The binder covered a two-part surface on an acyltransferase from Aeromonas: a patch of helices rich in leucine and phenylalanine, and the exposed edge of a neighboring β-strand. A 78-residue minibinder, it began with its third strand paired along that edge and its helix lying over the hydrophobic patch.

Target sequence: MFDRLLFMLLGRLSSKNYICLPFLSLFRRKTRVFINGSGNHIISLSKNISHSTFELSGDNITLDIKNGCNINGLTLVIKNEGGKPLLVSIGQNCSFEGGRILIADSAGLSIGDNCIFSWGLNILTSDMHSILDLEKSGRINNGKEIVIDDDVWCGINVSIMKGSKIPEGVVIGAGSVIRANDIMCKRSIYSGNPVALIKKNIHWCRERL

Starting binder: SHRRITITITIVYMGGGAYNARLVFEADDGDYLAIQLNSNLSRRDLRRILRTARRVARRLRRRGNDVTIIVRFFRADD

Structure prediction before any mutation:
Amino acid sequence: MFDRLLFMLLGRLSSKNYICLPFLSLFRRKTRVFINGSGNHIISLSKNISHSTFELSGDNITLDIKNGCNINGLTLVIKNEGGKPLLVSIGQNCSFEGGRILIADSAGLSIGDNCIFSWGLNILTSDMHSILDLEKSGRINNGKEIVIDDDVWCGINVSIMKGSKIPEGVVIGAGSVIRANDIMCKRSIYSGNPVALIKKNIHWCRERL
Amino acid sequence: SHRRITITITIVYMGGGAYNARLVFEADDGDYLAIQLNSNLSRRDLRRILRTARRVARRLRRRGNDVTIIVRFFRADD
Repeated sequence: MFDRLLFMLLGRLSSKNYICLPFLSLFRRKTRVFINGSGNHIISLSKNISHSTFELSGDNITLDIKNGCNINGLTLVIKNEGGKPLLVSIGQNCSFEGGRILIADSAGLSIGDNCIFSWGLNILTSDMHSILDLEKSGRINNGKEIVIDDDVWCGINVSIMKGSKIPEGVVIGAGSVIRANDIMCKRSIYSGNPVALIKKNIHWCRERL
Repeated sequence: SHRRITITITIVYMGGGAYNARLVFEADDGDYLAIQLNSNLSRRDLRRILRTARRVARRLRRRGNDVTIIVRFFRADD
């Protein structure tokens, strides 16, 4: 009860941005929020966020974190210099044990429910710097959205690169690199760089049986 | 349970009627939250920020804490 009321006290710090965060919970857990720009919305229904940094640069960014997540040591940087609406969403009951997420080039991120991301995570929707063809005009390495469906479990030191789509129930082995052209089956184990199918028709659970 | 909490609001005038602000909430037991707003804030926005800080302070005091609000002003180039 009291957490919701204090949560609402931070609902609007300025006319330029909307901030709806669980203040008491974040205050106890050493988190930093940086907003550089206008029209941005940062909303978390999750209380368990610790030692994390959220940086929003640009305009019209929505960062939406659903209920029940456990976020430890996450660095989340979102850049939206083009100004078109950009959504970064994290579903219910996700766990992060460190890592870095970089969102740029107007390419957003969607993470479903019940995902676990282990230590050393990297998620990047952009290469940041531009590569241009010597003979043609225009950038050849544009950013690409990332979609991670429900019930995904990533082992330690996994990198998820621009344009990746990870289907429901997939397990990614430690040290793997996922790319846009990696086509995966639901509820399967993949590992490596490039990733390869290890086993189909699996179900993982949090308990150590 | 009874803690000393400082709310520091650092305001930087950026010129042209625009401001940046940083809010830092610190307790003597190491609890910490920082919110940085580099958003070309207006004077009206600053009043809203100060009002919000006073509301947070009241809530923290009702929970038994000793709360101090510090406001600092700077110009860019300082």

All structures and binding effects here were computed, not measured, and may be mistaken. Each variant was built on and compared with the template, the best design up to that point.

## Gln36 and Arg55

With Gln36→Leu and Arg55→Glu, predicted affinity fell. Leu36 kept the glutamine's backbone hydrogen bonds and its contact with target Phe34. On the binder helix, however, Glu55 lost the arginine's contact with target Leu9, and Arg59 lost target Leu6. That suggested a weakened helix contact, though the mutations were not tested separately.

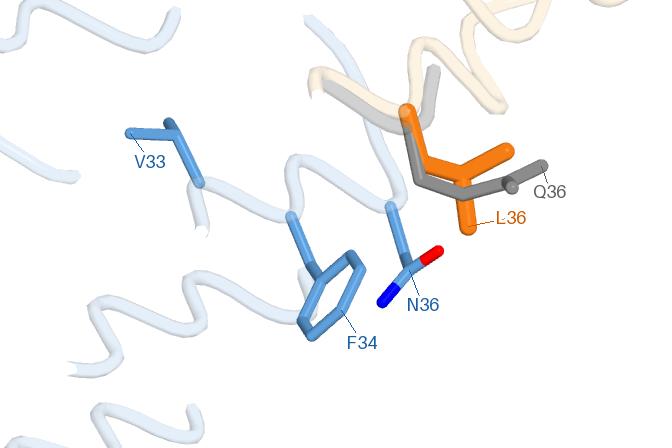
Gln36→Leu beside target Val33, Phe34 and Asn36, with the old side chain gray, the new one orange and target residues blue. Dashes in these pictures mark polar contacts in a single prediction; the text counts only contacts that most of the models share.

## Tyr32 and Asp45

Tyr32→Asn with Asp45→Ser was predicted to impair binding severely. The binder's tyrosine had rested against target Lys30 and Arg32, while its aspartate hydrogen-bonded to target Ser15. The variant could not be placed reliably, perhaps because shorter side chains weakened both ends of the interface at once.

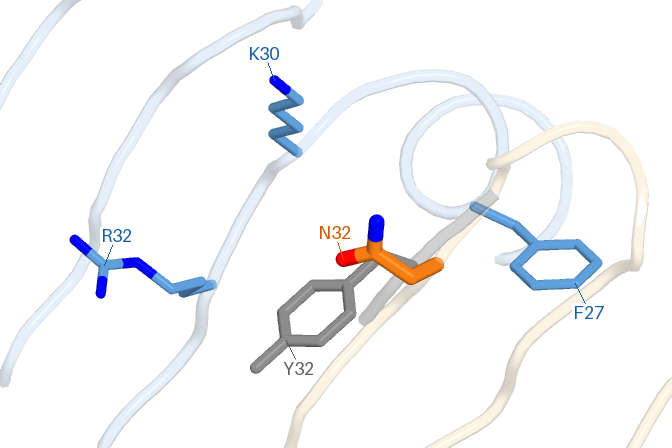
Tyr32→Asn with target Phe27, Lys30 and Arg32.

## Phe25 and Tyr32

Predicted affinity fell sharply with Phe25→Val and Tyr32→Val, and no dependable complex emerged. Binder Phe25 had met target Phe23 and Phe27 in an aromatic cluster. Valine is hydrophobic too, but it probably lacked the reach to replace one or both rings.

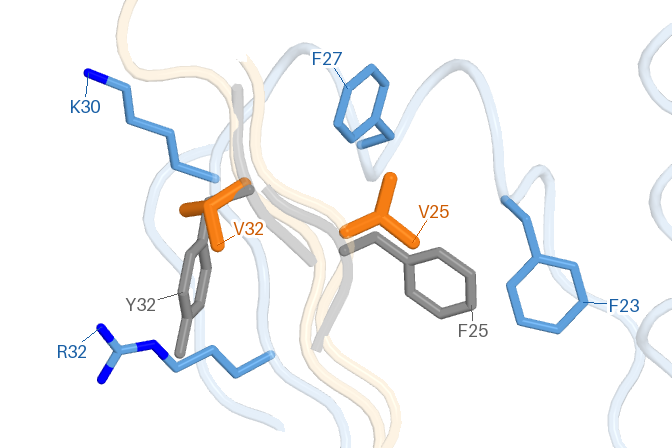
Phe25→Val and Tyr32→Val with target Phe23, Phe27, Lys30 and Arg32.

## Leu60

Leu60→Met left predicted affinity about the same. This helix leucine had only grazed target Leu24, whereas the longer, more flexible methionine reached target Phe23 and Phe27. The added contacts brought no clear benefit, and the mutation was not kept.

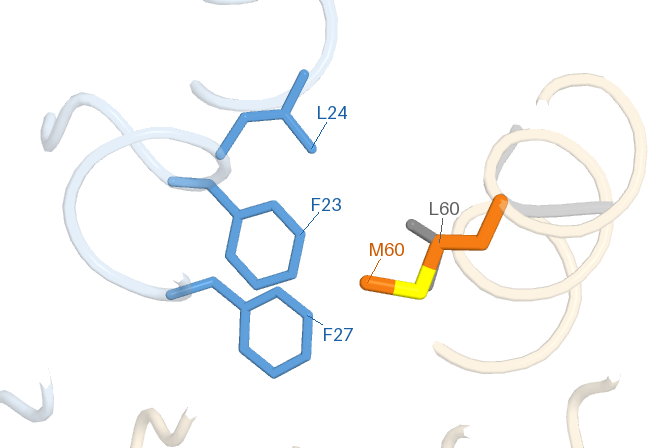
Leu60→Met near target Phe23, Leu24 and Phe27.

## Asn38 and Arg59

Together, Asn38→Thr and Arg59→Met were expected to reduce affinity. Thr38 preserved the strand pairing and the hydrogen bond to target Asn36. Met59 still touched target Leu6 but gave up Leu5, while binder Arg63 gained target Phe2. This small exchange of contacts did not clearly explain the loss.

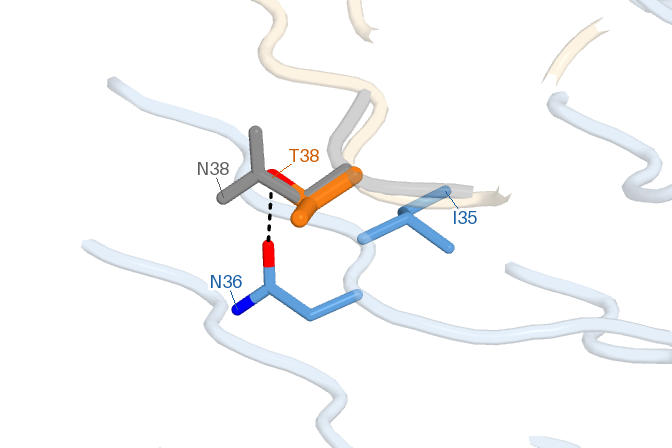
Asn38→Thr beside target Ile35 and Asn36.

## Leu33 and Leu37

Leu33→His and Leu37→Trp made predicted affinity fall steeply, leaving the bound arrangement uncertain. Both binder leucines had faced hydrophobic target residues: Leu33 met Phe23, Leu26 and Phe27, and Leu37 met Leu13 and Ile35. Histidine may have been too polar for its site, tryptophan too large, or both.

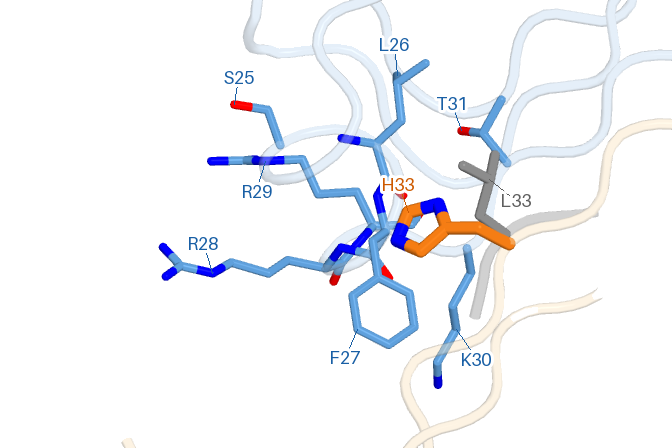
Leu33→His laid onto the template's pose, with target residues Ser25 through Thr31.

## An aromatic ring at position 38

Asn38→Phe alone was expected to reduce affinity greatly. The binder's asparagine had hydrogen-bonded to target Asn36 at the end of the paired strand. A bulky ring with no polar group plausibly fitted poorly there, although there was no trustworthy complex to confirm it.

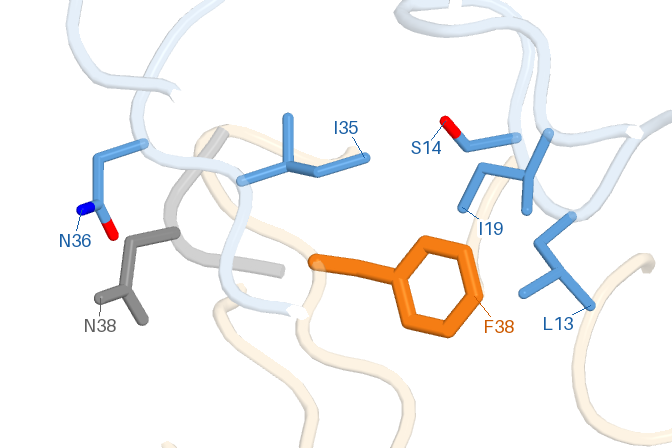
Asn38→Phe laid onto the template's pose, with target Leu13, Ser14, Ile19, Ile35 and Asn36.

## Proline at position 38

Asn38→Pro was predicted to impair binding severely and gave no settled placement. The backbone of binder Asn38 had paired with target Ile35 and Gly37. Proline has no amide hydrogen to donate and restricts backbone shape, so it probably disrupted that pairing.

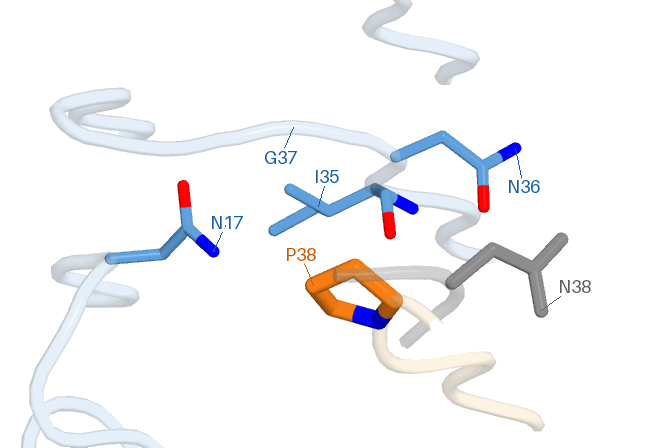
Asn38→Pro with target Asn17, Ile35, Asn36 and Gly37.

## Ala34

Ala34→Glu was predicted to improve binding. Alanine had offered only backbone hydrogen bonds to target Thr31 and Val33. Glutamate retained them and extended to target Arg32 and Phe34, where its negative charge likely complemented the arginine. This variant became the template.

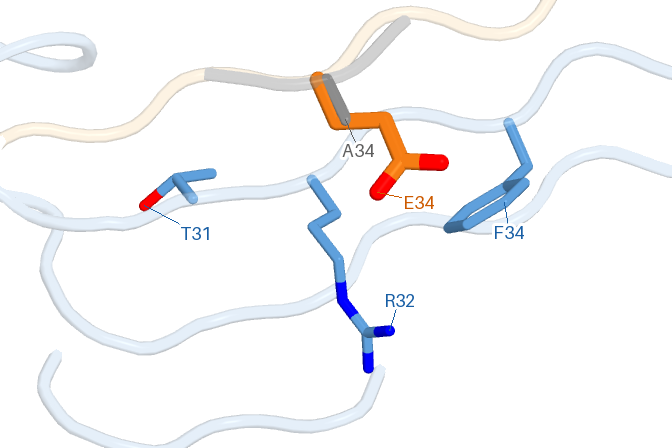
Ala34→Glu beside target Thr31, Arg32 and Phe34.

## Ile35

With Ile35→Glu, predicted affinity fell sharply and the binder had no reliable position. The isoleucine had touched target Leu13. Side chains alternate sides along a strand, so this glutamate, unlike its neighbor Glu34, would probably have buried a charge in the hydrophobic patch.

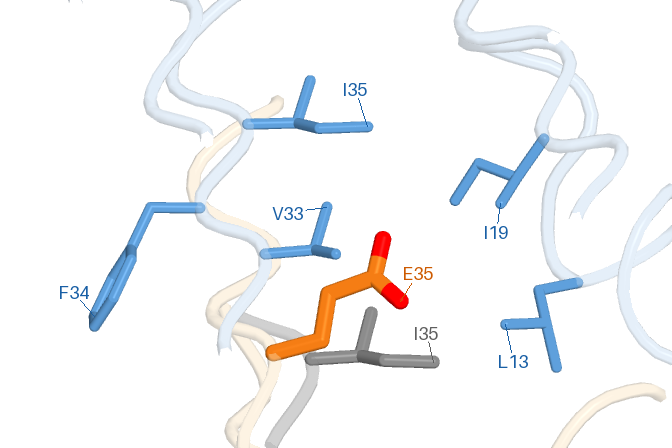
Ile35→Glu laid onto the template's pose, with target Leu13, Ile19, Val33, Phe34 and Ile35.

## Leu37 and Asp45

The pair Leu37→Met and Asp45→Leu was expected to reduce affinity. Met37 traded target Leu13 and Ile35 for Ile19. Leu45 lost the aspartate's hydrogen bonds to target Ser15, which a hydrocarbon side chain cannot make, and binder Ser39 and Arg48 also lost contact with target Lys16 and Arg12, respectively. Either mutation could have been responsible.

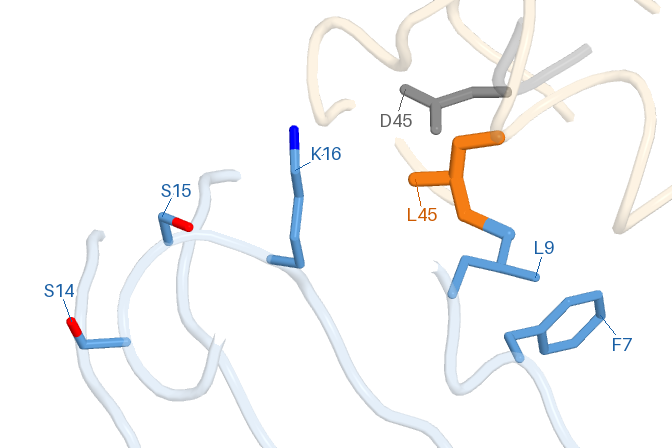
Asp45→Leu with target Phe7, Leu9, Ser14, Ser15 and Lys16.

## The Tyr32 hydroxyl

Predicted affinity was essentially unchanged by Tyr32→Phe. Phenylalanine kept the backbone hydrogen bonds and still lay against target Lys30 and Arg32, suggesting that the hydroxyl contributed little. The template retained tyrosine.

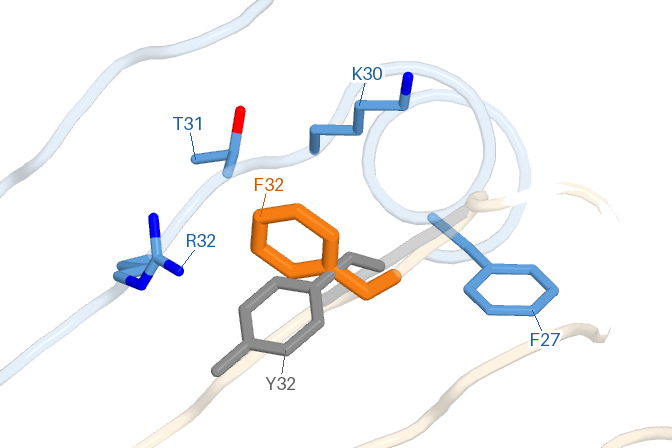
Tyr32→Phe with target Phe27, Lys30, Thr31 and Arg32.

## Arg3 and Arg55

Arg3→Lys with Arg55→Phe was expected to enhance affinity, and both were carried forward. Binder Arg3 had only brushed target Phe27, and lysine made no lasting contact. Phe55 touched target Leu9 as the arginine had, while binder Arg59 lost target Leu5. A nonpolar ring may have suited the leucine-rich surface better, but neither mutation was tested alone.

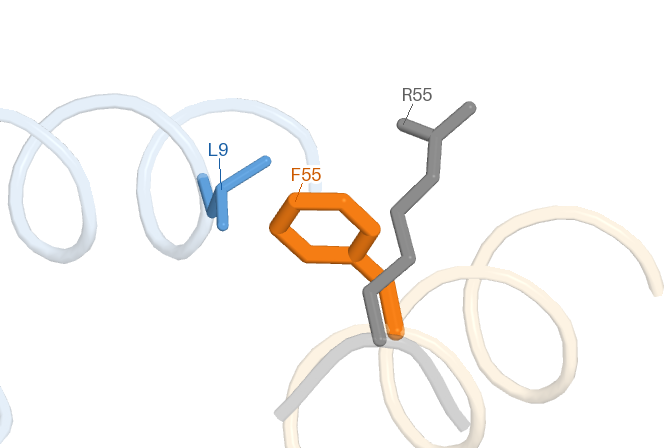
Arg55→Phe beside target Leu9.

## Ile49

Ile49→Phe was predicted to impair binding. Both side chains reached from the binder helix to target Leu13, so the larger ring may simply have fitted less well. Elsewhere, binder Lys3 came close to target Arg28, a possible source of charge repulsion.

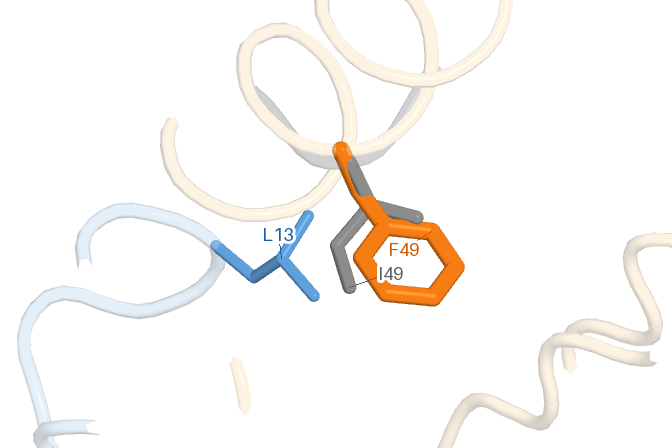
Ile49→Phe beside target Leu13.

## Ser39 and Leu60

After Ser39→Asn and Leu60→Arg, predicted affinity fell greatly. In the binder loop, Asn39 kept a hydrogen bond to the backbone of target Gly37 but lost the serine's bond to Asn17 and contact with Lys16. Arg60, like leucine, hardly reached target Leu24, and binder Thr52 gained target Leu10. The lost loop contacts, or a new charge near the hydrophobic patch, could have accounted for the drop.

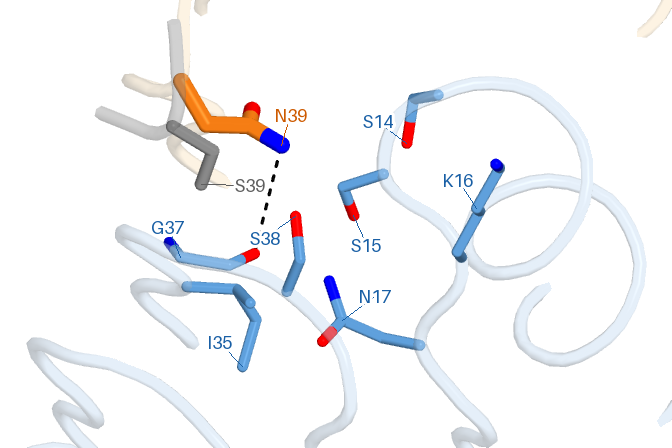
Ser39→Asn with target residues including Lys16, Asn17 and Gly37.

## Charge at position 34

Glu34→Arg was expected to reduce affinity. In the template, the glutamate formed a salt bridge with target Arg32. Arginine preserved the strand pairing but lost that bridge and the contact with target Phe34, and binder Tyr32 no longer touched target Arg32. The reversal supported a preference for negative charge here.

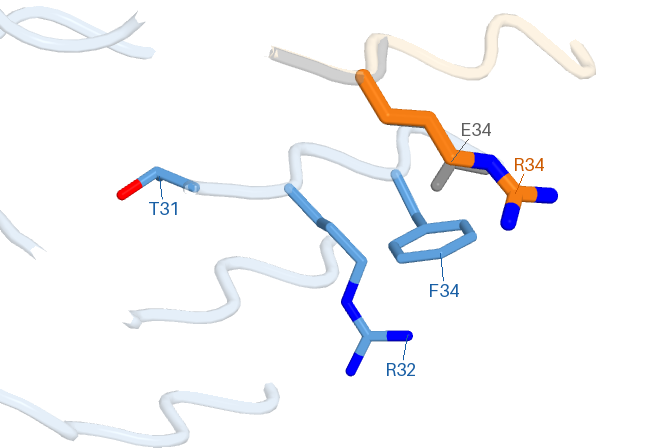
Glu34→Arg beside target Thr31, Arg32 and Phe34.

## Leu37 and Ile49

Combining Leu37→Ile with Ile49→Arg was predicted to impair binding strongly. Ile37, branched closer to the backbone, only skimmed target Ile35, against which the leucine had rested. Arg49 still met target Leu13 but brought a charge to a nonpolar site. Both may have unsettled the region, as binder Ser39 lost target Lys16 and binder Asp45 lost its bond to the backbone of target Ser15.

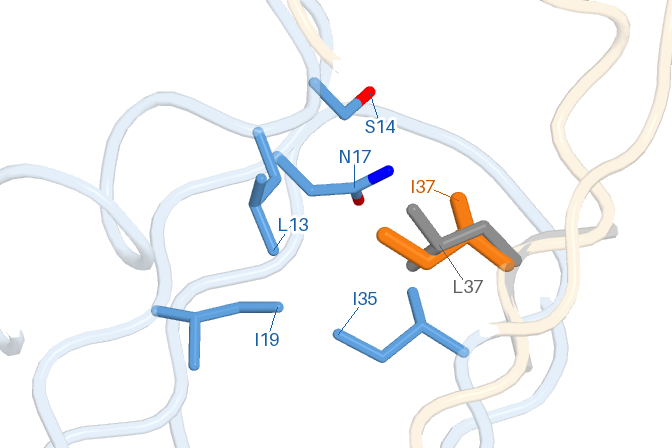
Leu37→Ile with target Leu13, Ser14, Asn17, Ile19 and Ile35.

## Lys3 and Ile35

With Lys3→Arg and Ile35→Tyr, predicted affinity rose, and both were kept. The restored Arg3 made only glancing contact with target Phe27. Whereas the isoleucine had touched target Leu13, Tyr35 reached target Leu10, Phe23 and Val33 and hydrogen-bonded to the Leu10 backbone. A large ring with a satisfied polar tip was the likelier source of the gain, though it was not isolated.

The surrounding contacts shifted too. Binder Leu23 picked up target Leu13, binder Phe25 exchanged target Phe23 for Leu10, and binder Gln36 gained a hydrogen bond to target Asn36. Binder Ile5 and Ser39 lost target Phe27 and Lys16, respectively.

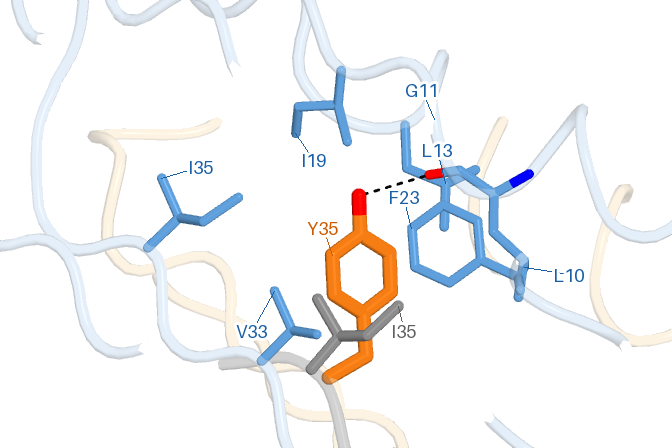
Ile35→Tyr with target residues including Leu10, Leu13, Phe23 and Val33.

## What the predictions favored

That variant was the best overall. It differed from the start by Ala34→Glu, Ile35→Tyr and Arg55→Phe, and its predicted affinity was far higher, with a confidently modelled interface.

Final binder: SHRRITITITIVYMGGGAYNARLVFEADDGDYLEYQLNSNLSRRDLRRILRTARFVARRLRRRGNDVTIIVRFFRADD

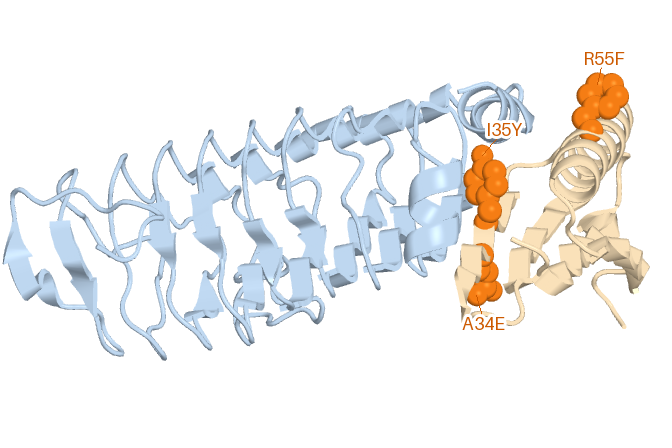
The final complex, with the target pale blue, the binder pale orange and side chains that differ from the start as orange spheres.

The predictions favored a binder strand, positions 32 to 38, with intact backbone pairing to the target's edge. On one face they favored an aromatic ring at 32, glutamate at 34 opposite target Arg32, and asparagine at 38. On the face toward the hydrophobic patch they favored leucines at 33 and 37 and tyrosine at 35, supported by binder Phe25. Beyond the strand, the best design used Ser39 and Asp45 to hydrogen-bond with target loops, and Ile49 and Phe55 to cover target leucines. Several of these preferences rested on paired mutations and so remained tentative.

The clearest things to avoid, from single mutations in the binder, were proline or phenylalanine at 38, a negative charge at 35, a positive charge at 34 and a bulky ring at 49.